# Shaping a Minibinder Against 7,8-Dihydroneopterin Aldolase

An asparagine leading into two consecutive prolines marks the site on our target, 7,8-dihydroneopterin aldolase from Schleiferiaceae. Its loop lies beside a patch of strands and a short, charged helix, and our 94-residue minibinder lays two helices across this surface. All structures are computed, and each binding change reflects a prediction of the variant's interface rather than a measurement.

Target: MRFKIKLENIRIYGFNGCIEEESKIGTEYIVNIEITTVNTSYKIDELTETVDYCQVYAIIEEESRNRYNLIETLAHKIFHRIKSIPNIEGCIVEIKKLNPPINGDVESVTVIFAT

Starting binder: GRAEIRARLRRARDLRRSFRYRLRRVRELIREEGEDPARLFLFLARTFLRILRNLRARIKAEGADGDDLDEVEDLIAEVEAGIEEVEEAAAEAN

Predicted starting complex, target first:
Amino acid sequence: MRFKIKLENIRIYGFNGCIEEESKIGTEYIVNIEITTVNTSYKIDELTETVDYCQVYAIIEEESRNRYNLIETLAHKIFHRIKSIPNIEGCIVEIKKLNPPINGDVESVTVIFAT
Amino acid sequence: GRAEIRARLRRARDLRRSFRYRLRRVRELIREEGEDPARLFLFLARTFLRILRNLRARIKAEGADGDDLDEVEDLIAEVEAGIEEVEEAAAEAN
Repeated sequence: MRFKIKLENIRIYGFNGCIEEESKIGTEYIVNIEITTVNTSYKIDELTETVDYCQVYAIIEEESRNRYNLIETLAHKIFHRIKSIPNIEGCIVEIKKLNPPINGDVESVTVIFAT
Repeated sequence: GRAEIRARLRRARDLRRSFRYRLRRVRELIREEGEDPARLFLFLARTFLRILRNLRARIKAEGADGDDLDEVEDLIAEVEAGIEEVEEAAAEAN
């Protein structure tokens, strides 16, 4: 039996980007996570039988404190840490960099990492 | 139309949130580290100011609600004040 778990619109503040000043000023990011899990034991009333979404959030929060030149690298790091959690069959990591340093009305640049 | 203006106002409010976060960060960097991060902040703030001025022109052209115009004028004033503050602080730091 397959379940999907979504963590939606996680707001973090990060310092990623190739522009030197980005490492000092930063910007907002919105992270969306979708996890596909397999539950072969139908014991849905136990936390050990599902994915702990608090652990997923902690991974994102911890990685948000790291600085990467590419948001693709941030997405890749988050993806692999989540995939290391037991009972995960699939994972989609979406990272929206808000108000990117583009001279135009661009709301965000979005990277999506999935298998 | 009116629905489009309201959507653009919601967008502008989100940009205001980002603007306020960055202004707070720039204040900290100038005071604590003696660094001048003003270049990126001013680039982003001036881009936001241009977006707001285009929205104001659109509201005026459509003969729109005075409350919408008042809100955009308040946003413009806030961004202009933040730009001036950072320009002044950067000049003093050099």

Edits always refer to the binder. Each variant is built on and compared with the reference, the best design so far.

## 1. S18G

Binder Ser18, in the first helix, hydrogen-bonds to target Glu28. Following S18G, the complex is predicted to be far more stable, and this variant becomes the reference. Glycine only grazes target Tyr13 and Glu28, but binder Thr47 gains a hydrogen bond to target Asn99. Removing the side chain may let the helices settle better.

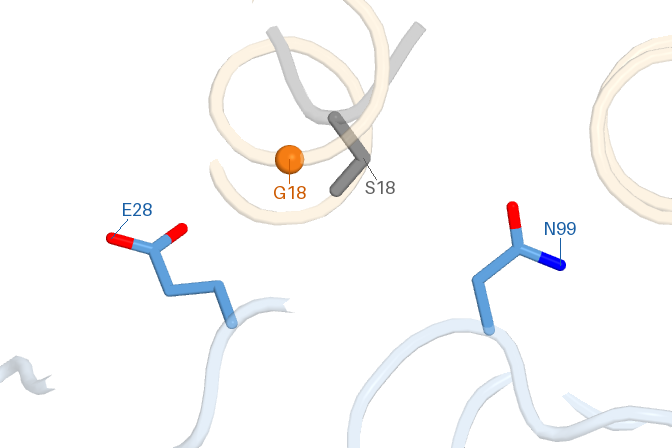
S18G near target Glu28 and Asn99, with the old side chain gray, the new residue orange and target residues blue. Throughout, dashed lines are the polar contacts of just the one model drawn; the discussion ignores those that don't recur across predictions.

## 2. R22H/L29W

Binder Arg22 hydrogen-bonds to target Thr27 and Asn99 and lies against Ile25 and Gly26; binder Leu29 touches target Lys24. Engineered into the reference, these edits greatly loosen predicted binding and are dropped. No reliable pose emerges. Histidine probably lacks arginine's reach, though the bulky tryptophan could also interfere.

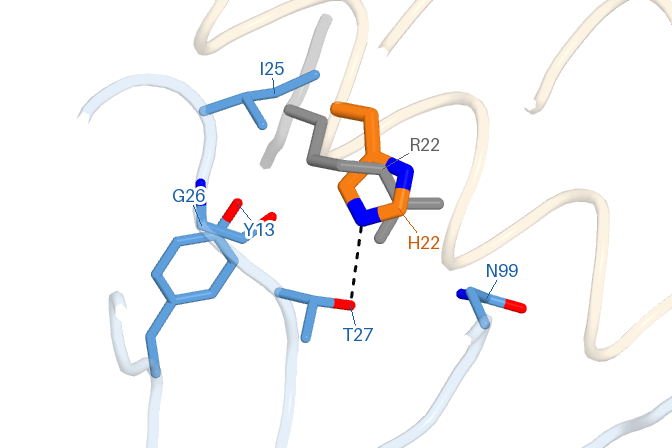
R22H with target Tyr13, Ile25, Gly26, Thr27 and Asn99.

## 3. R17H/F41Y

Binder Arg17 forms a salt bridge with target Glu28 beside the like-charged target Arg11, while binder Phe41 brushes target Ile25. With R17H/F41Y, the modelled hold loosens sharply, so the reference stays. Tyr41 still just brushes Ile25, and His17 touches Glu28 without the salt bridge, a plausible source of the loss.

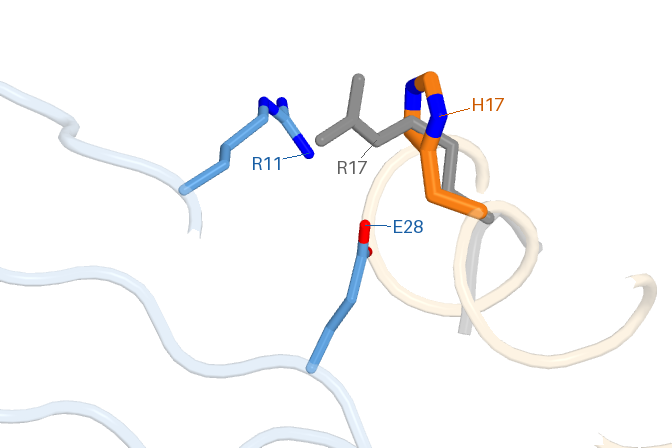
R17H with target Arg11 and Glu28.

## 4. R22Y/L44Q

Binder Arg22 and Leu44 both contact target Asn99, and Leu44 also rests on target Pro101. The R22Y/L44Q variant is expected to bind far less tightly and is discarded. Its placement is uncertain. Losing arginine's hydrogen bonds or putting a polar amide against proline could each be responsible.

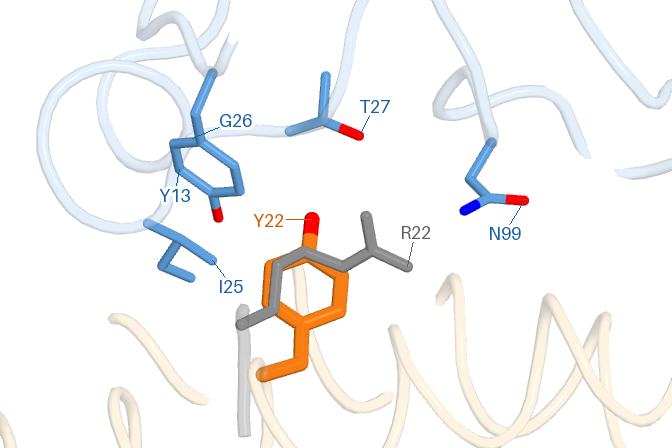
R22Y with target Tyr13, Ile25, Gly26, Thr27 and Asn99.

## 5. L29F/F48E

Binder Leu29 leans on target Lys24, and binder Phe48 scarcely reaches target Asn99. Following L29F/F48E, the computed complex is much less stable; neither edit is kept. Both new residues retain these contacts, but binder Leu15 loses target Leu98 and Asn99. A charge replacing hydrophobic Phe48 may disturb the binder's own packing.

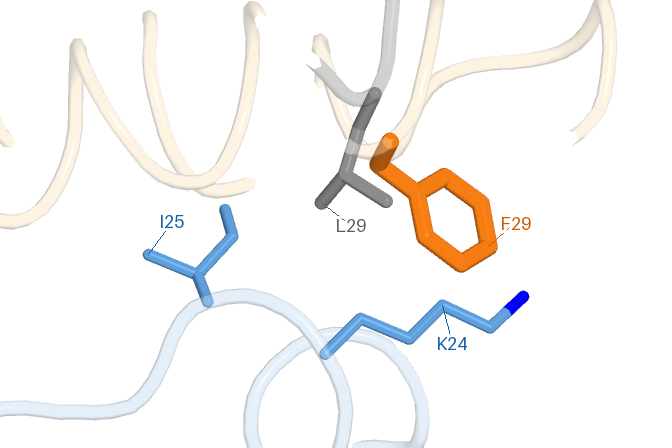
L29F with target Lys24 and Ile25.

## 6. F41W/T47H

Binder Phe41 skims target Ile25, and binder Thr47 hydrogen-bonds to target Asn99. Introduced together, these edits greatly loosen predicted binding and are dropped. Trp41 packs against Ile25, while His47 keeps the Asn99 bond and adds bonds to the target backbone at Gly104 and Val106. However, binder Arg50 and Ile51 lose packing on that loop, suggesting that the larger rings displace the second helix.

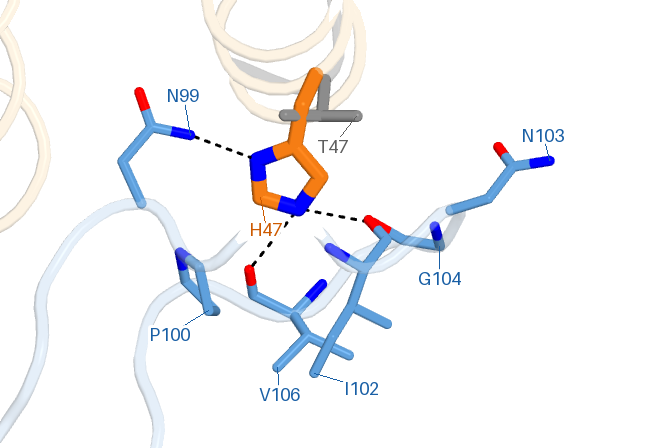
T47H with target Asn99, Pro100, Ile102, Asn103, Gly104 and Val106.

## 7. E33Y/P37V

Binder Glu33 forms a salt bridge with target Lys24, and binder Pro37 lightly touches target Glu21 and Ile25. With E33Y/P37V, the modelled hold tightens, giving a new reference. Both new side chains lie against Lys24, and Val37 also meets Ile25. Lysine's hydrocarbon stem offers a nonpolar surface, which may explain the pair's gain.

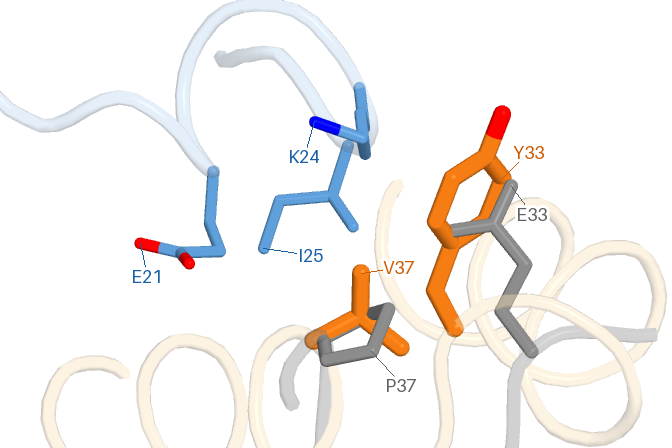
E33Y and P37V with target Glu21, Lys24 and Ile25.

## 8. D36Y

Binder Asp36 touches target Glu21 despite their like charges. The D36Y variant is predicted to bind less tightly and is set aside. Tyrosine keeps the contact and removes the apparent repulsion, so the contacts do not explain the loss.

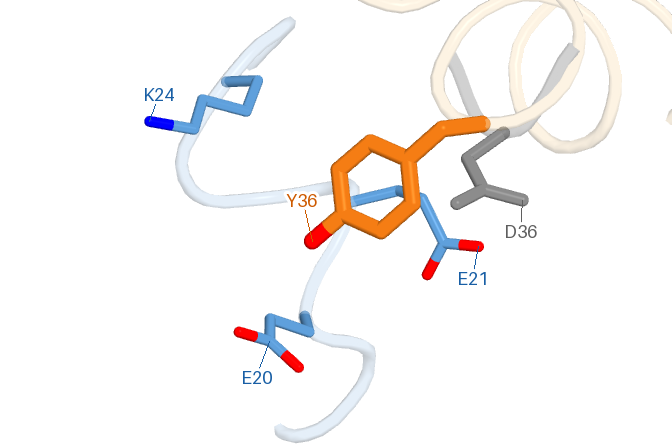
D36Y with target Glu20, Glu21 and Lys24.

## 9. Y21R/R25D

Binder Tyr21 rests on target Tyr13; binder Arg25 touches target Phe15 and Ile25 and hydrogen-bonds to the Lys24 backbone. Following Y21R/R25D, the computed complex is more stable, and both edits join the reference. Arg21 still meets Tyr13, while Asp25 has no lasting target contact. Binder Arg22 regains a bond to the target Gly26 backbone and binder Leu29 reaches target Ile25, although binder Val37 leaves it. The pair may let the first helix seat better.

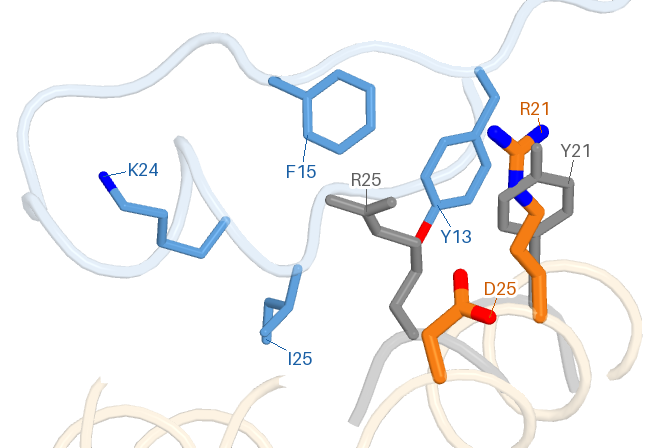
Y21R and R25D with target Tyr13, Phe15, Lys24 and Ile25.

## 10. L15V

Binder Leu15 packs against target Leu98 and Asn99. Engineered into the reference, L15V loosens predicted binding and is dropped. Valine touches both residues, but binder Arg11 loses packing on target Glu107, and binder Leu29 on target Ile25. The shorter, branched side chain probably fills this spot less well.

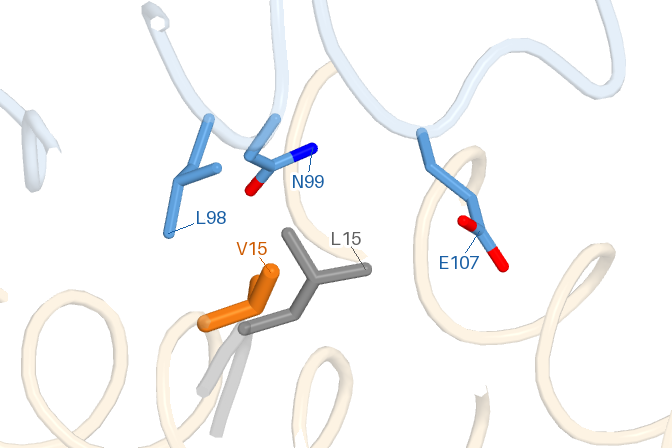
L15V with target Leu98, Asn99 and Glu107.

## 11. L15M/L44P

Binder Leu15 and Leu44 both touch target Asn99, with Leu44 bonding to it through its backbone. With L15M/L44P, the modelled hold loosens greatly, and the reference stays. No dependable pose results. Proline tends to break helices and is the likelier cause, though methionine is not tested alone.

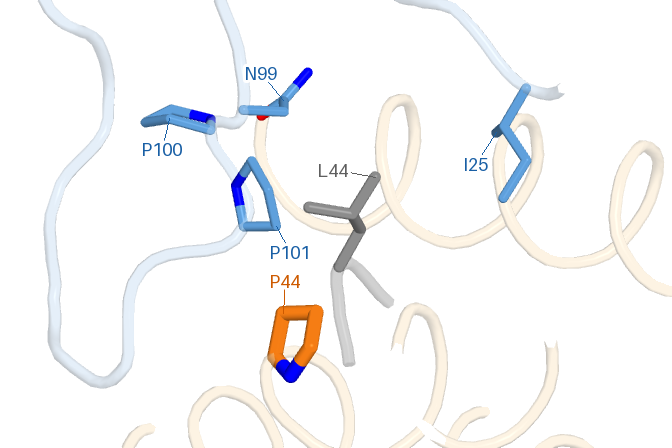
L44P with target Ile25, Asn99, Pro100 and Pro101.

## 12. F43W/N54Y

Binder Phe43 covers target Pro101, Ile102 and Asn103, and binder Asn54 hydrogen-bonds to target Asp105. The F43W/N54Y variant is expected to bind far less tightly and is discarded. It cannot be placed with confidence; either larger side chain might crowd the loop.

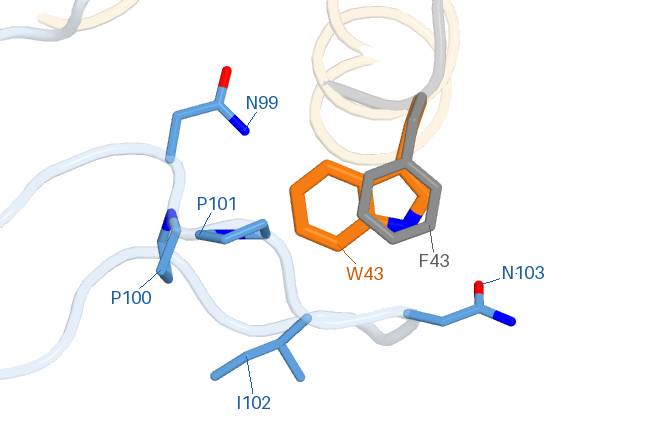
F43W, laid onto the earlier design's pose, with target Asn99 through Asn103.

## 13. R21V/D36R

Binder Arg21 contacts target Tyr13, and binder Asp36 sits against target Glu21. Following R21V/D36R, the computed complex is about equally stable, so the reference stays. Val21 keeps Tyr13 and Arg36 forms a salt bridge with Glu21. Packing lost by binder Arg17 and Leu29 may offset the charge pair, or an exposed bridge may simply add little.

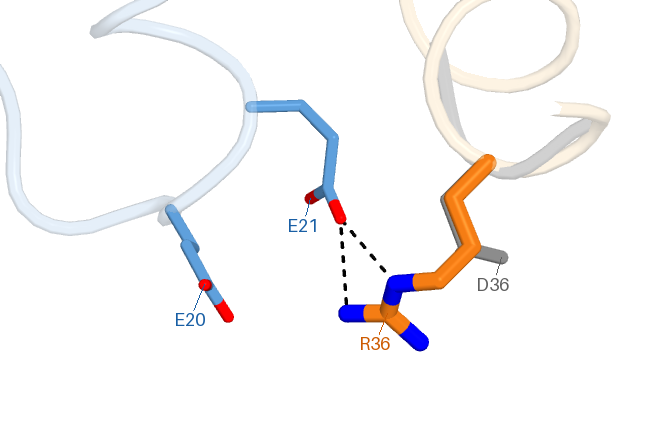
D36R with target Glu20 and Glu21.

## 14. R8H/D14I

Binder Arg8 barely reaches target Glu107, while binder Asp14 forms a salt bridge with target Arg11. Introduced together, these edits greatly loosen predicted binding and are dropped. His8 hydrogen-bonds to Glu107, and Ile14 meets target Ile30 and Leu98. These contacts may not repay leaving target Arg11 without its acidic partner.

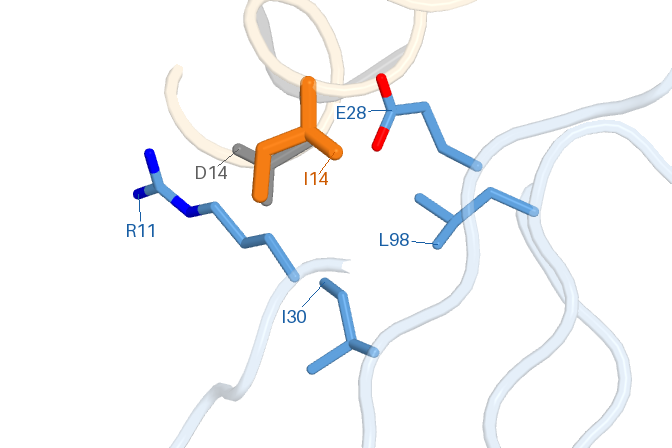
D14I with target Arg11, Glu28, Ile30 and Leu98.

## 15. R11A/R21A

Binder Arg11 forms a salt bridge with target Glu107, and binder Arg21 lies on target Tyr13. With R11A/R21A, the modelled hold loosens sharply; neither edit is kept. No trustworthy pose remains. Position 21 tolerated valine in another pair, so suspicion falls on the lost bridge, although alanine may be too small for Tyr13.

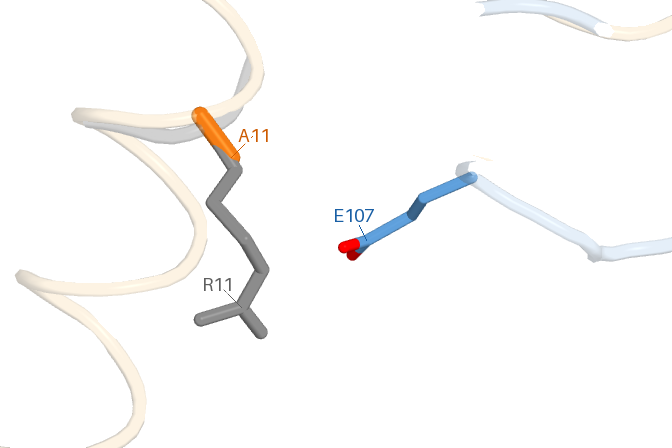
R11A, laid onto the earlier design's pose, with target Glu107.

## 16. R50K

Binder Arg50 hydrogen-bonds to target Asn103 and rests against Gly104 and Asp105. The R50K variant is predicted to bind about as tightly as the reference and is not adopted. Lysine keeps the packing without the hydrogen bond, suggesting that this bond is dispensable when a long, positive side chain remains.

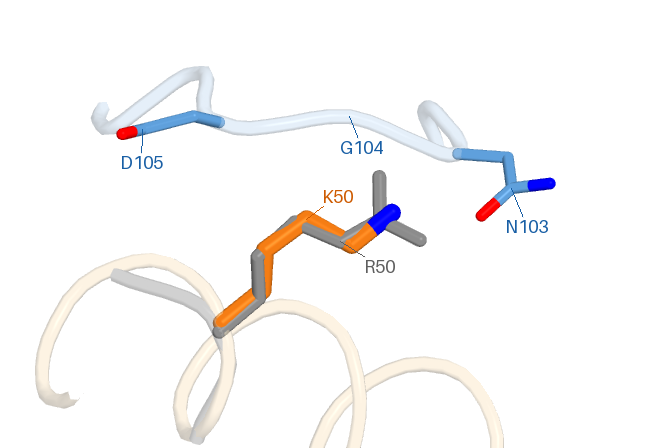
R50K with target Asn103, Gly104 and Asp105.

## 17. R11I/R50L

Binder Arg11 pairs with target Glu107, and binder Arg50 lies beside target Asp105. Following R11I/R50L, the computed complex is far less stable, and the edits are dropped. The pose is unresolved. Removing two positive charges from opposite this acidic stretch is a likely cause, but their shares cannot be separated.

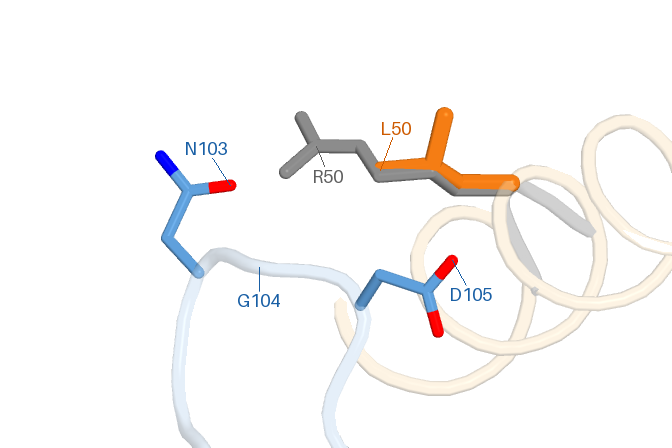
R50L, laid onto the earlier design's pose, with target Asn103, Gly104 and Asp105.

## What the target wants

The best design is variant 9, carrying S18G, Y21R, R25D, E33Y and P37V. Its modelled interface is confident, and it is predicted to bind far better than the start.

Final binder: GRAEIRARLRRARDLRRGFRRRLRDVRELIREYGEDVARLFLFLARTFLRILRNLRARIKAEGADGDDLDEVEDLIAEVEAGIEEVEEAAAEAN

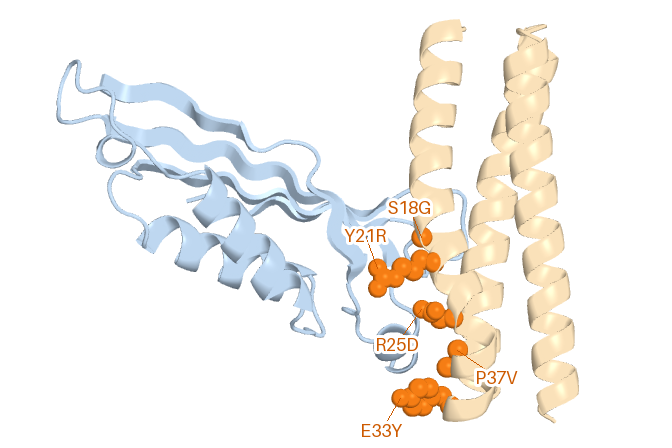
The final complex, with the target pale blue, the binder pale orange and side chains that differ from the start as orange spheres.

The predictions favor surrounding target Asn99 with binder Leu15, Arg22, Leu44 and Thr47, with glycine rather than serine at binder position 18. Binder Phe43 covers the proline-rich loop, while binder Leu40, Tyr33 and Val37 supply hydrophobic packing along the target's short helix. Binder position 21 meets target Tyr13 with arginine or, in one paired test, valine.

They also favor complementary charges along the strands and loop: binder Arg11 facing target Glu107, binder Asp14 facing target Arg11, binder Arg17 near target Glu28, and arginine or lysine at binder position 50 beside target Asp105.

Single edits argue against valine at binder position 15 and tyrosine at 36. Paired edits, less decisively, argue against replacing binder Arg11 or Arg22, putting proline or glutamine at 44, burdening 48 with a charge, and adding bulk against the loop at 43, 47 or 54.